Target, a DUF5615 domain-containing protein from the Terrabacteria group: MKLLLDEMWPPDIAVQLRRHGHDVDAVAARADFRTQPDPVVWAVAQHEARVIVTENVPDFRQMALEYQSQGRVHAGLIFTNNRRHPRHDRRTAGRLVTALLALLASTAVMTGREHWLD

Starting antibody Fv, with heavy (HC) and light (LC) variable domains: VH: QVQLQQSGAEVKKPGESLKISCKGSGYTFTDNEIGWVRQMPGKGLEWMGIINPYYDLIRYSPSFQGQVTISADKSISTAYMQWSSLKASDTAMYYCARLGSYGDDDDDDDSEDAIDIWGQGTMVTVSS VL: DIQMTQSPSTLSASVGDRVTITCRASQSIDDDLAWYQQKPGKAPKLLIYQASNLYSGVPSRFSGSESGTEFTLTISSLQPDDFATYYCQQYYSMSRTFGQGTKLEIK

This is the structural model for those sequences.
Amino acid sequence: MKLLLDEMWPPDIAVQLRRHGHDVDAVAARADFRTQPDPVVWAVAQHEARVIVTENVPDFRQMALEYQSQGRVHAGLIFTNNRRHPRHDRRTAGRLVTALLALLASTAVMTGREHWLD
Amino acid sequence: QVQLQQSGAEVKKPGESLKISCKGSGYTFTDNEIGWVRQMPGKGLEWMGIINPYYDLIRYSPSFQGQVTISADKSISTAYMQWSSLKASDTAMYYCARLGSYGDDDDDDDSEDAIDIWGQGTMVTVSS
Amino acid sequence: DIQMTQSPSTLSASVGDRVTITCRASQSIDDDLAWYQQKPGKAPKLLIYQASNLYSGVPSRFSGSESGTEFTLTISSLQPDDFATYYCQQYYSMSRTFGQGTKLEIK
Repeated sequence: MKLLLDEMWPPDIAVQLRRHGHDVDAVAARADFRTQPDPVVWAVAQHEARVIVTENVPDFRQMALEYQSQGRVHAGLIFTNNRRHPRHDRRTAGRLVTALLALLASTAVMTGREHWLD
Repeated sequence: QVQLQQSGAEVKKPGESLKISCKGSGYTFTDNEIGWVRQMPGKGLEWMGIINPYYDLIRYSPSFQGQVTISADKSISTAYMQWSSLKASDTAMYYCARLGSYGDDDDDDDSEDAIDIWGQGTMVTVSS
Repeated sequence: DIQMTQSPSTLSASVGDRVTITCRASQSIDDDLAWYQQKPGKAPKLLIYQASNLYSGVPSRFSGSESGTEFTLTISSLQPDDFATYYCQQYYSMSRTFGQGTKLEIK
């Protein structure tokens, strides 16, 4: 399973996950993505077979439905929100690393699916 | 006392650059995200974008992407909005906005992601 | 983007009246909705967050409720200080869309 963190997450999360041997990229770490809209992030994620980690549930869900309406299977979506993982809490980055490592160590299949991060 | 203090009113000509500021005081500046809201004369409120000043992460509303630059200097507890080339249609009141936080305890001292503190506003007038 | 449709655009009322203002979301936003009050020449102020939670220091005559995608701000007995423009805002999505506003005027 390969991940792509959206632009609202610090790139250090991706760095920590890569140190544990996982293929994880972050929109915020790529200067070519810095001002790009969500459809570009979606297209790159599908091309690279990356599961998107995002708080932007409505927009990415809509893109996934559009993809499925065309008979296509997306790489998967991992959702969270500010209630589950508060952005203002300095411990959130470490907790996200722990939660994502647990998911990456599992046999879960994300292809065509949505998953809410615990 | 928690407050956001914005720079003073600006009168500019089309094509000029501008950088306005928003200084947070009475709280730890990096603990909260700072947003920006536009209000054109006689019109409603429009969300422009947000910065997380701890991580320096920025997201723009689609209508404002590429139109302005949002930034922050956490060493002086200040957020900024910048135009490289002003247009007459940029004439508006600009508010900075502190987003609240989710507490561990059942809504005590919470305002969630609502705007709990507003700056006083910076009036920007762009005329030939 | 999630559209927030606010009604009415203008409301005339007398002191002591019960006033309701509505805001309809174009899709589900859970309870991630705020209400703001703005007086002329002033910054807005937070009244309600999470659709129905009264912000600290806001008078108890203000209340918020929701039913599906429809959200309502109620002022139980209008006071002179309440003549202002009111805005809803969704914060469920990153677009954080405002309603167009309701101007509450003295009758």

The site consisted mostly of loops. One carried the target's Glu7, Met8, Trp9 and Pro10, which met the antibody's CDR-H2. A basic stretch containing Arg83, Arg87, His88 and Arg90 faced acidic and aromatic side chains of the antibody, while the target's Pro58, in a helix, lay against CDR-L3.

Residues are numbered sequentially along each chain, not by an antibody convention. All structures and binding effects described here were computed, and none has been tested by experiment. Each round altered the best design so far, called the template, and was compared with it.

## Round 1: HC position 101

Against the target, the HC S101R variant was predicted to perform better than the starting template. HC Ser101, in CDR-H3, had packed against the target's His88, and arginine kept the same partner. Its longer side chain may have covered more of the imidazole ring, which would explain a gain despite the positive charge nearby. This variant became the template.

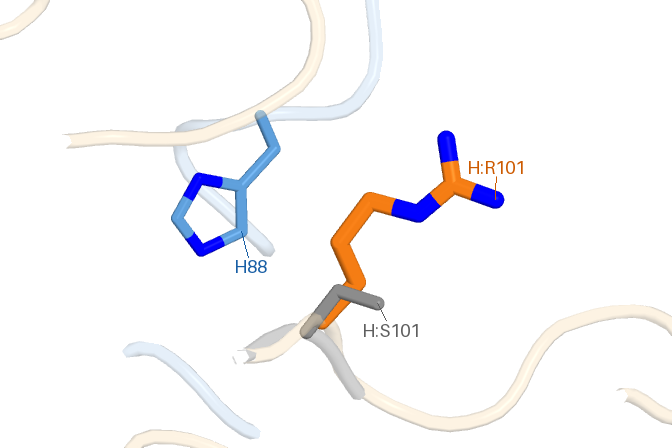
HC S101R beside the target's His88, with the old side chain in gray, the new one in orange and target residues in blue. Dashes in these pictures mark polar contacts in a single prediction; the text goes by what most predictions agree on, which may be fewer bonds.

## Round 2: HC positions 55 and 59

HC Y55K/R59Y greatly weakened predicted binding. In CDR-H2, Tyr55 had rested on the target's Pro10, while Arg59 had lain against Glu7 and Met8 and formed salt bridges with Glu7 and Asp38. The variant could not be placed reliably on the target, so its contacts were unknown. Lysine lacks a ring to lay against proline, and tyrosine cannot balance an acidic patch. Either loss could have been responsible, and the template was retained.

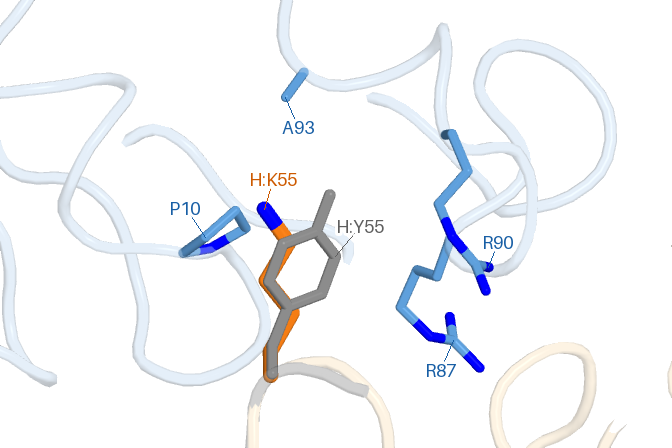
HC Y55K, with the variant superimposed on the earlier design's pose, near the target's Pro10, Arg87, Arg90 and Ala93.

## Round 3: HC positions 54 and 113

The computed affinity of the HC Y54D/D113N variant was far lower than that of the template. Tyr54 of CDR-H2 had packed against the target's Arg90, and Asp113 of CDR-H3 had made a hydrogen bond to Asn82 and a salt bridge with Arg87. No dependable binding pose emerged. The pair removed both an aromatic face and a charge partner from the target's arginines, and the new aspartate apparently did not compensate. Neither replacement was kept.

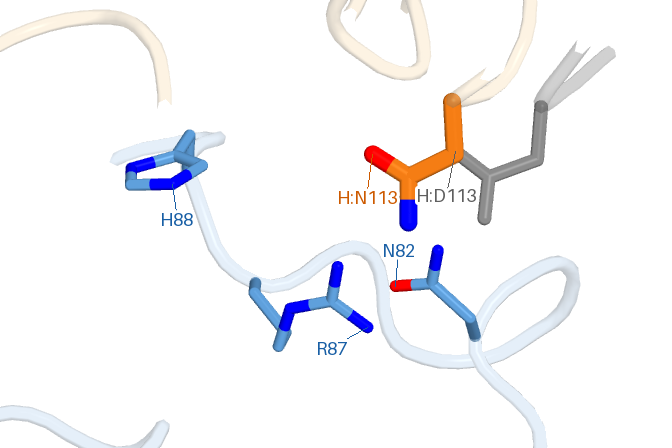
HC D113N with the target's Asn82, Arg87 and His88.

## Round 4: HC position 32

The binder bearing HC N32T was expected to stick to the target less well than the template. Neither asparagine nor threonine at this CDR-H1 position touched the target consistently, so contacts did not explain the result. Threonine branches close to the backbone and may have disturbed the loop that presented HC Asp31 and Glu33 to the target's arginines. Asn32 stayed.

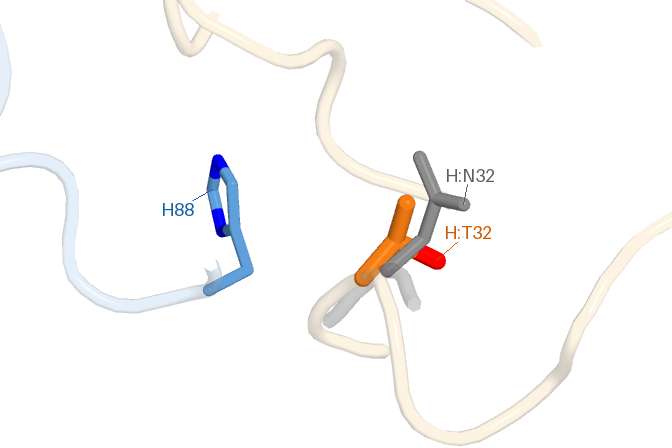
HC N32T and the target's His88.

## Round 5: HC position 32 again

Where HC N32H was made, predicted affinity was roughly preserved. Histidine likewise made no lasting contact with the target. Like asparagine, it is unbranched at the beta carbon, which fitted the idea that this position influenced loop shape but did not prove it. With no clear gain, the template was unchanged.

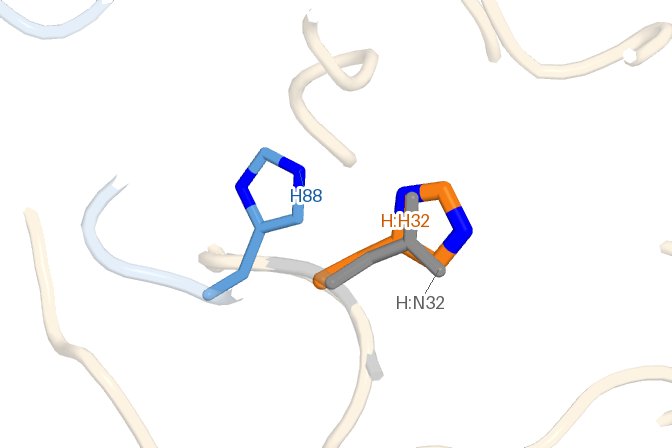
HC N32H and the target's His88.

## Round 6: HC positions 54 and 112

Against the target, the HC Y54D/E112D variant performed far worse in the model than the template. Tyr54 again gave up the ring that had lain on the target's Arg90, while Glu112 of CDR-H3, which had paired with Arg83, was shortened by a methylene group. The variant's position on the target was uncertain, and it was set aside. Sharing Y54D with round 3 made that replacement a suspect, but aspartate at 112 might also have fallen short of Arg83.

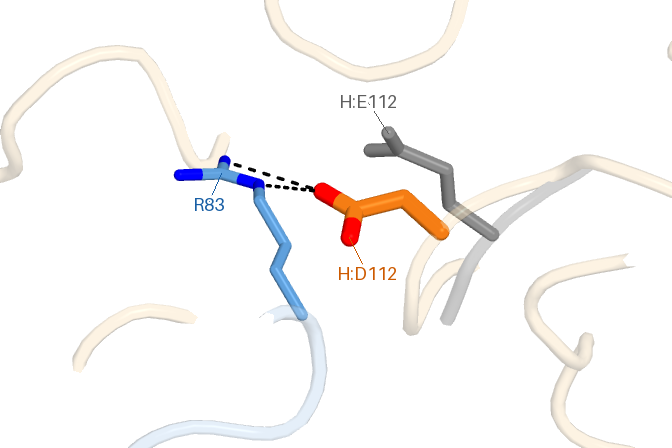
HC E112D and the target's Arg83.

## Round 7: HC position 57

HC L57F sharply weakened modeled binding. Leu57 of CDR-H2 had nestled against the target's Met8, Trp9 and Pro10, whereas the phenylalanine variant yielded no trustworthy pose. Because this was a single replacement, the loss could be assigned to it. Both side chains are hydrophobic, so the larger, rigid ring probably did not fit the space that leucine filled. Leucine was retained.

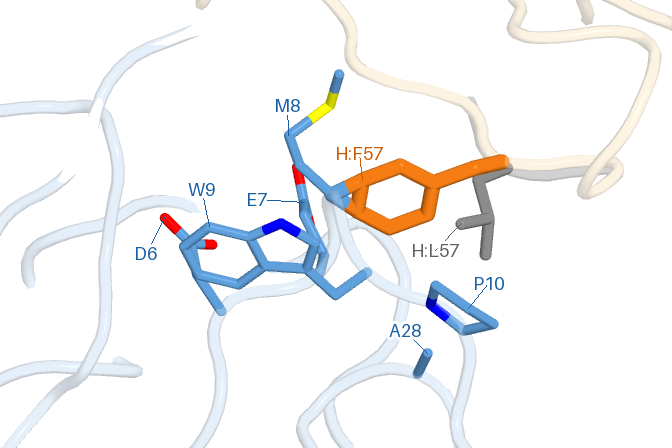
HC L57F with the target's Asp6, Glu7, Met8, Trp9, Pro10 and Ala28.

## Round 8: HC position 33 and LC position 32

The HC E33I plus LC D32N variant appeared to have a much lower predicted affinity than the template. HC Glu33 had packed against the target's Arg87 and formed a salt bridge with it, and LC Asp32, in CDR-L1, had paired with Arg83. With both charges gone, no convincing complex was obtained. The basic stretch presumably needed acidic partners, although the two losses could not be weighed separately. Both acids stayed in the template.

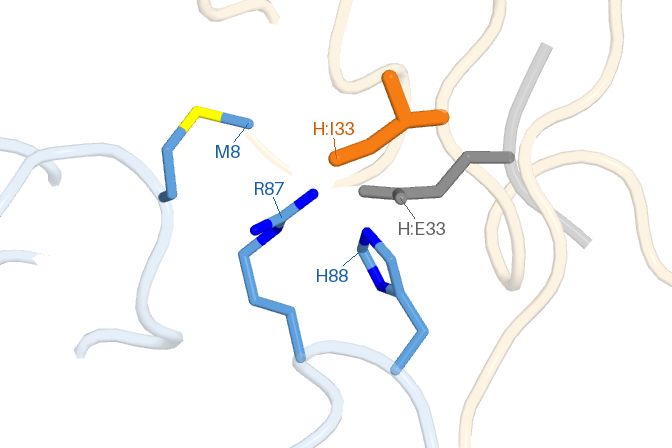
HC E33I with the target's Met8, Arg87 and His88.

## Round 9: LC positions 92 and 95

The binder bearing LC Y92W/S95T was predicted to hold the target better than the template. In CDR-L3, Tyr92 had packed on the target's Pro58, and the broader tryptophan ring covered Val57 as well. Neither serine nor threonine at 95 made a persistent contact, but neighboring LC Met94 gained packing against the target's Glu55 and Arg87. Wider nonpolar coverage and a subtle shift of the loop were both plausible causes. The pair was carried forward together.

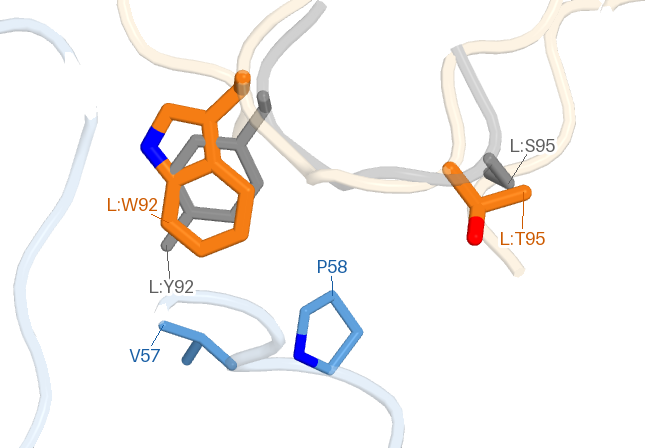
LC Y92W/S95T with the target's Val57 and Pro58.

## Round 10: HC positions 59 and 112

Where HC R59Q/E112Q was introduced, computed affinity fell steeply. Gln59 still lay against the target's Glu7 and Met8 and hydrogen-bonded to Glu7, but arginine's salt bridges with Glu7 and Asp38 were gone. Gln112 lost glutamate's hold on Arg83.

Elsewhere, LC Asp30 paired with Arg83, the backbone of LC Asp1 hydrogen-bonded to the target's Asp59, and HC Asp104 came close to the like-charged Asp89 of the target. The new attractions evidently did not make up for exchanging charged groups for neutral amides, and the variant was dropped.

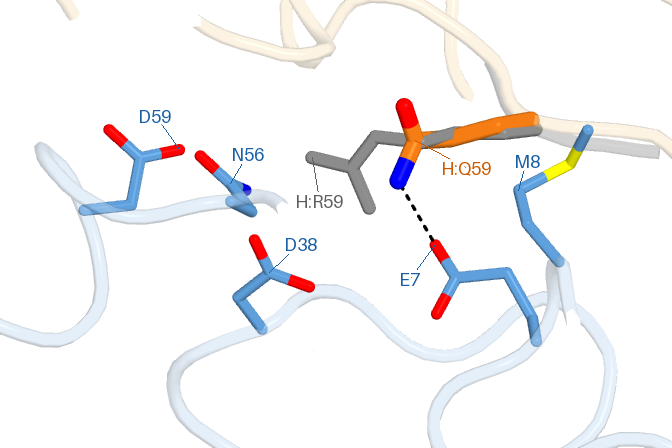
HC R59Q with the target's Glu7, Met8, Asp38, Asn56 and Asp59.

## Round 11: HC position 101 and LC position 94

Against the target, the variant combining HC R101N with LC M94L was predicted to fare worse than the template. By this stage HC Arg101 both packed on the target's His88 and hydrogen-bonded to it, and asparagine kept only the packing. LC Leu94 retained methionine's contacts with Met8 and Glu55 but lost Asn56 and Arg87, perhaps because its branched side chain had less reach.

Hydrogen bonds from HC Thr30 to the target's Arg90 and from HC Asn52 to the Arg87 backbone also disappeared. New packing of HC Asp113 on Asn82 and LC Trp92 on Trp116 seemingly did not offset these losses. The template stood.

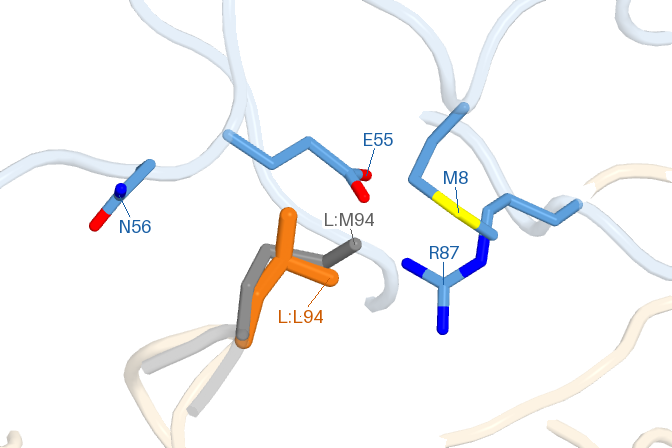
LC M94L with the target's Met8, Glu55, Asn56 and Arg87.

## Round 12: HC position 101 and LC position 31

HC R101N together with LC D31Q weakened predicted binding. HC Asn101 again touched the target's His88 without a hydrogen bond, and LC Gln31, in CDR-L1, lost aspartate's salt bridge with Arg83. The HC Thr30 and Asn52 hydrogen bonds vanished once more, as did the packing of LC Met94 on Arg87. The repeated pattern suggested that Arg101 helped seat the surrounding loops, though R101N was never tried alone. Neither replacement was adopted.

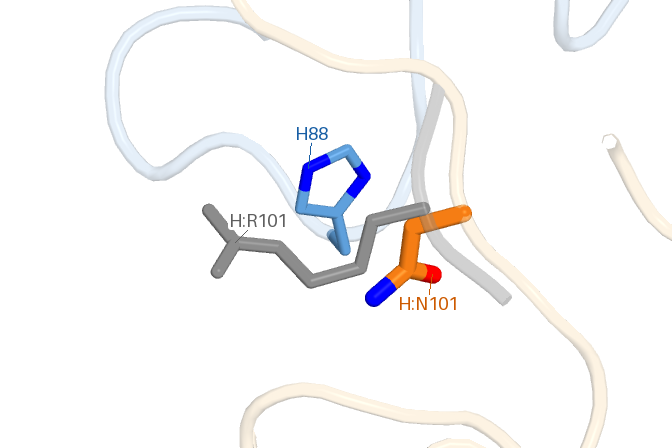
HC R101N and the target's His88.

## Round 13: LC positions 31 and 93

The modeled affinity of the LC D31R/S93R variant was higher than that of the template. LC Arg31 gave up the salt bridge with the target's Arg83 and found no regular partner. LC Ser93 had touched only Pro58, whereas Arg93 stretched along Val57, Asn81 and Trp116, hydrogen-bonded to the Thr80 backbone and formed a salt bridge with Asp118. LC Thr95 now packed on Pro58.

Arginine suited this surface by offering a long stem for packing and a charged tip for the acid. The contacts pointed to S93R as the likelier source of the gain, but it was not isolated. Both replacements entered the template.

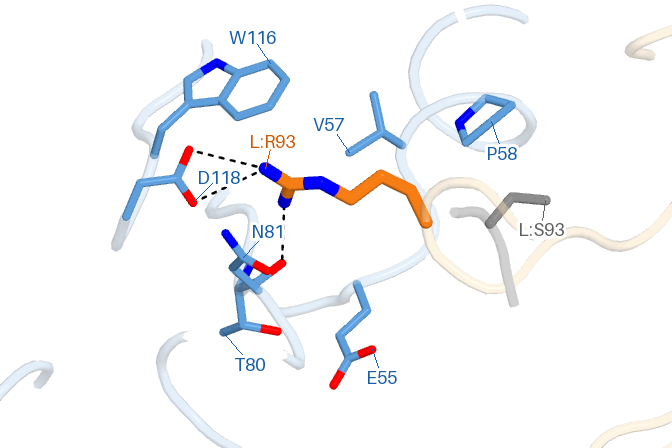
LC S93R with the target's Glu55, Val57, Pro58, Thr80, Asn81, Trp116 and Asp118.

## Round 14: HC positions 57 and 113

The binder bearing HC L57P/D113H was expected to grip the target far less well than the template. Leu57 had packed on the target's Met8, Trp9 and Pro10, and Asp113 had engaged Asn82 and Arg87. No credible pose was found for the variant. Proline offers less reach and constrains the backbone, while histidine lacks the negative charge that complemented Arg87. Either could have done the damage, and both were discarded.

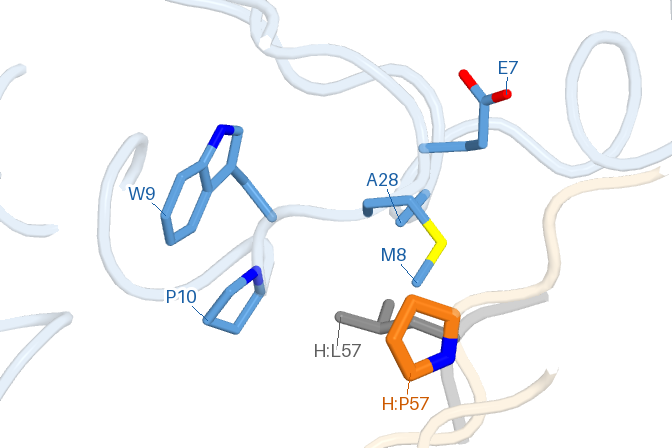
HC L57P, with the variant superimposed on the earlier design's pose, near the target's Glu7, Met8, Trp9, Pro10 and Ala28.

## The resulting design

The best design overall came from round 13 and carried HC S101R and LC D31R/Y92W/S93R/S95T. It was predicted to bind far better than the starting antibody, and its interface was modeled with confidence.

Final sequence: VH: QVQLQQSGAEVKKPGESLKISCKGSGYTFTDNEIGWVRQMPGKGLEWMGIINPYYDLIRYSPSFQGQVTISADKSISTAYMQWSSLKASDTAMYYCARLGRYGDDDDDDDSEDAIDIWGQGTMVTVSS VL: DIQMTQSPSTLSASVGDRVTITCRASQSIDRDLAWYQQKPGKAPKLLIYQASNLYSGVPSRFSGSESGTEFTLTISSLQPDDFATYYCQQYWRMTRTFGQGTKLEIK

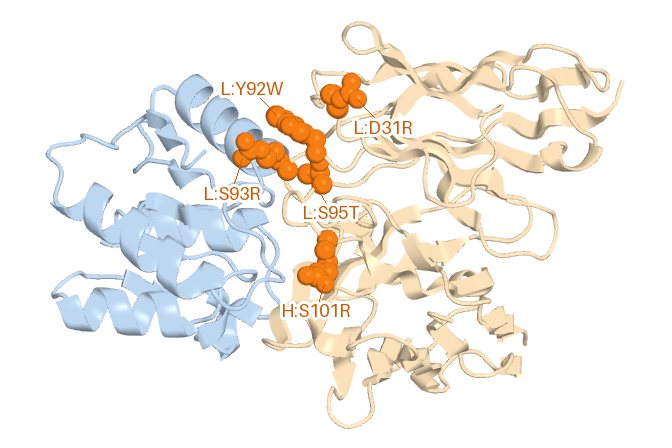
The whole final complex, with the target in pale blue, the binder in pale orange and side chains that differ from the start as orange spheres.

## What the target asked of a binder

The predictions favored complementary charges: acids at HC 33 and 113 for the target's Arg87, glutamate at HC 112 for Arg83, and arginine at HC 59 for Glu7 and Asp38. Every variant that altered these fared much worse, though always with a second replacement present. The acid at LC 31, by contrast, could be spared, at least alongside LC Arg93.

Packing appeared to depend on shape. The models favored leucine at HC 57 against the target's Met8 to Pro10, tyrosines at HC 54 and 55 against Arg90 and Pro10, and methionine at LC 94. Predicted gains came with longer or broader side chains: arginine at HC 101 on His88, tryptophan at LC 92 over Val57 and Pro58, and arginine at LC 93 reaching Trp116 and Asp118. The predictions argued against neutralizing the central salt bridges, putting a bulky ring at HC 57, or placing threonine at HC 32, even though that position made no steady contact with the target.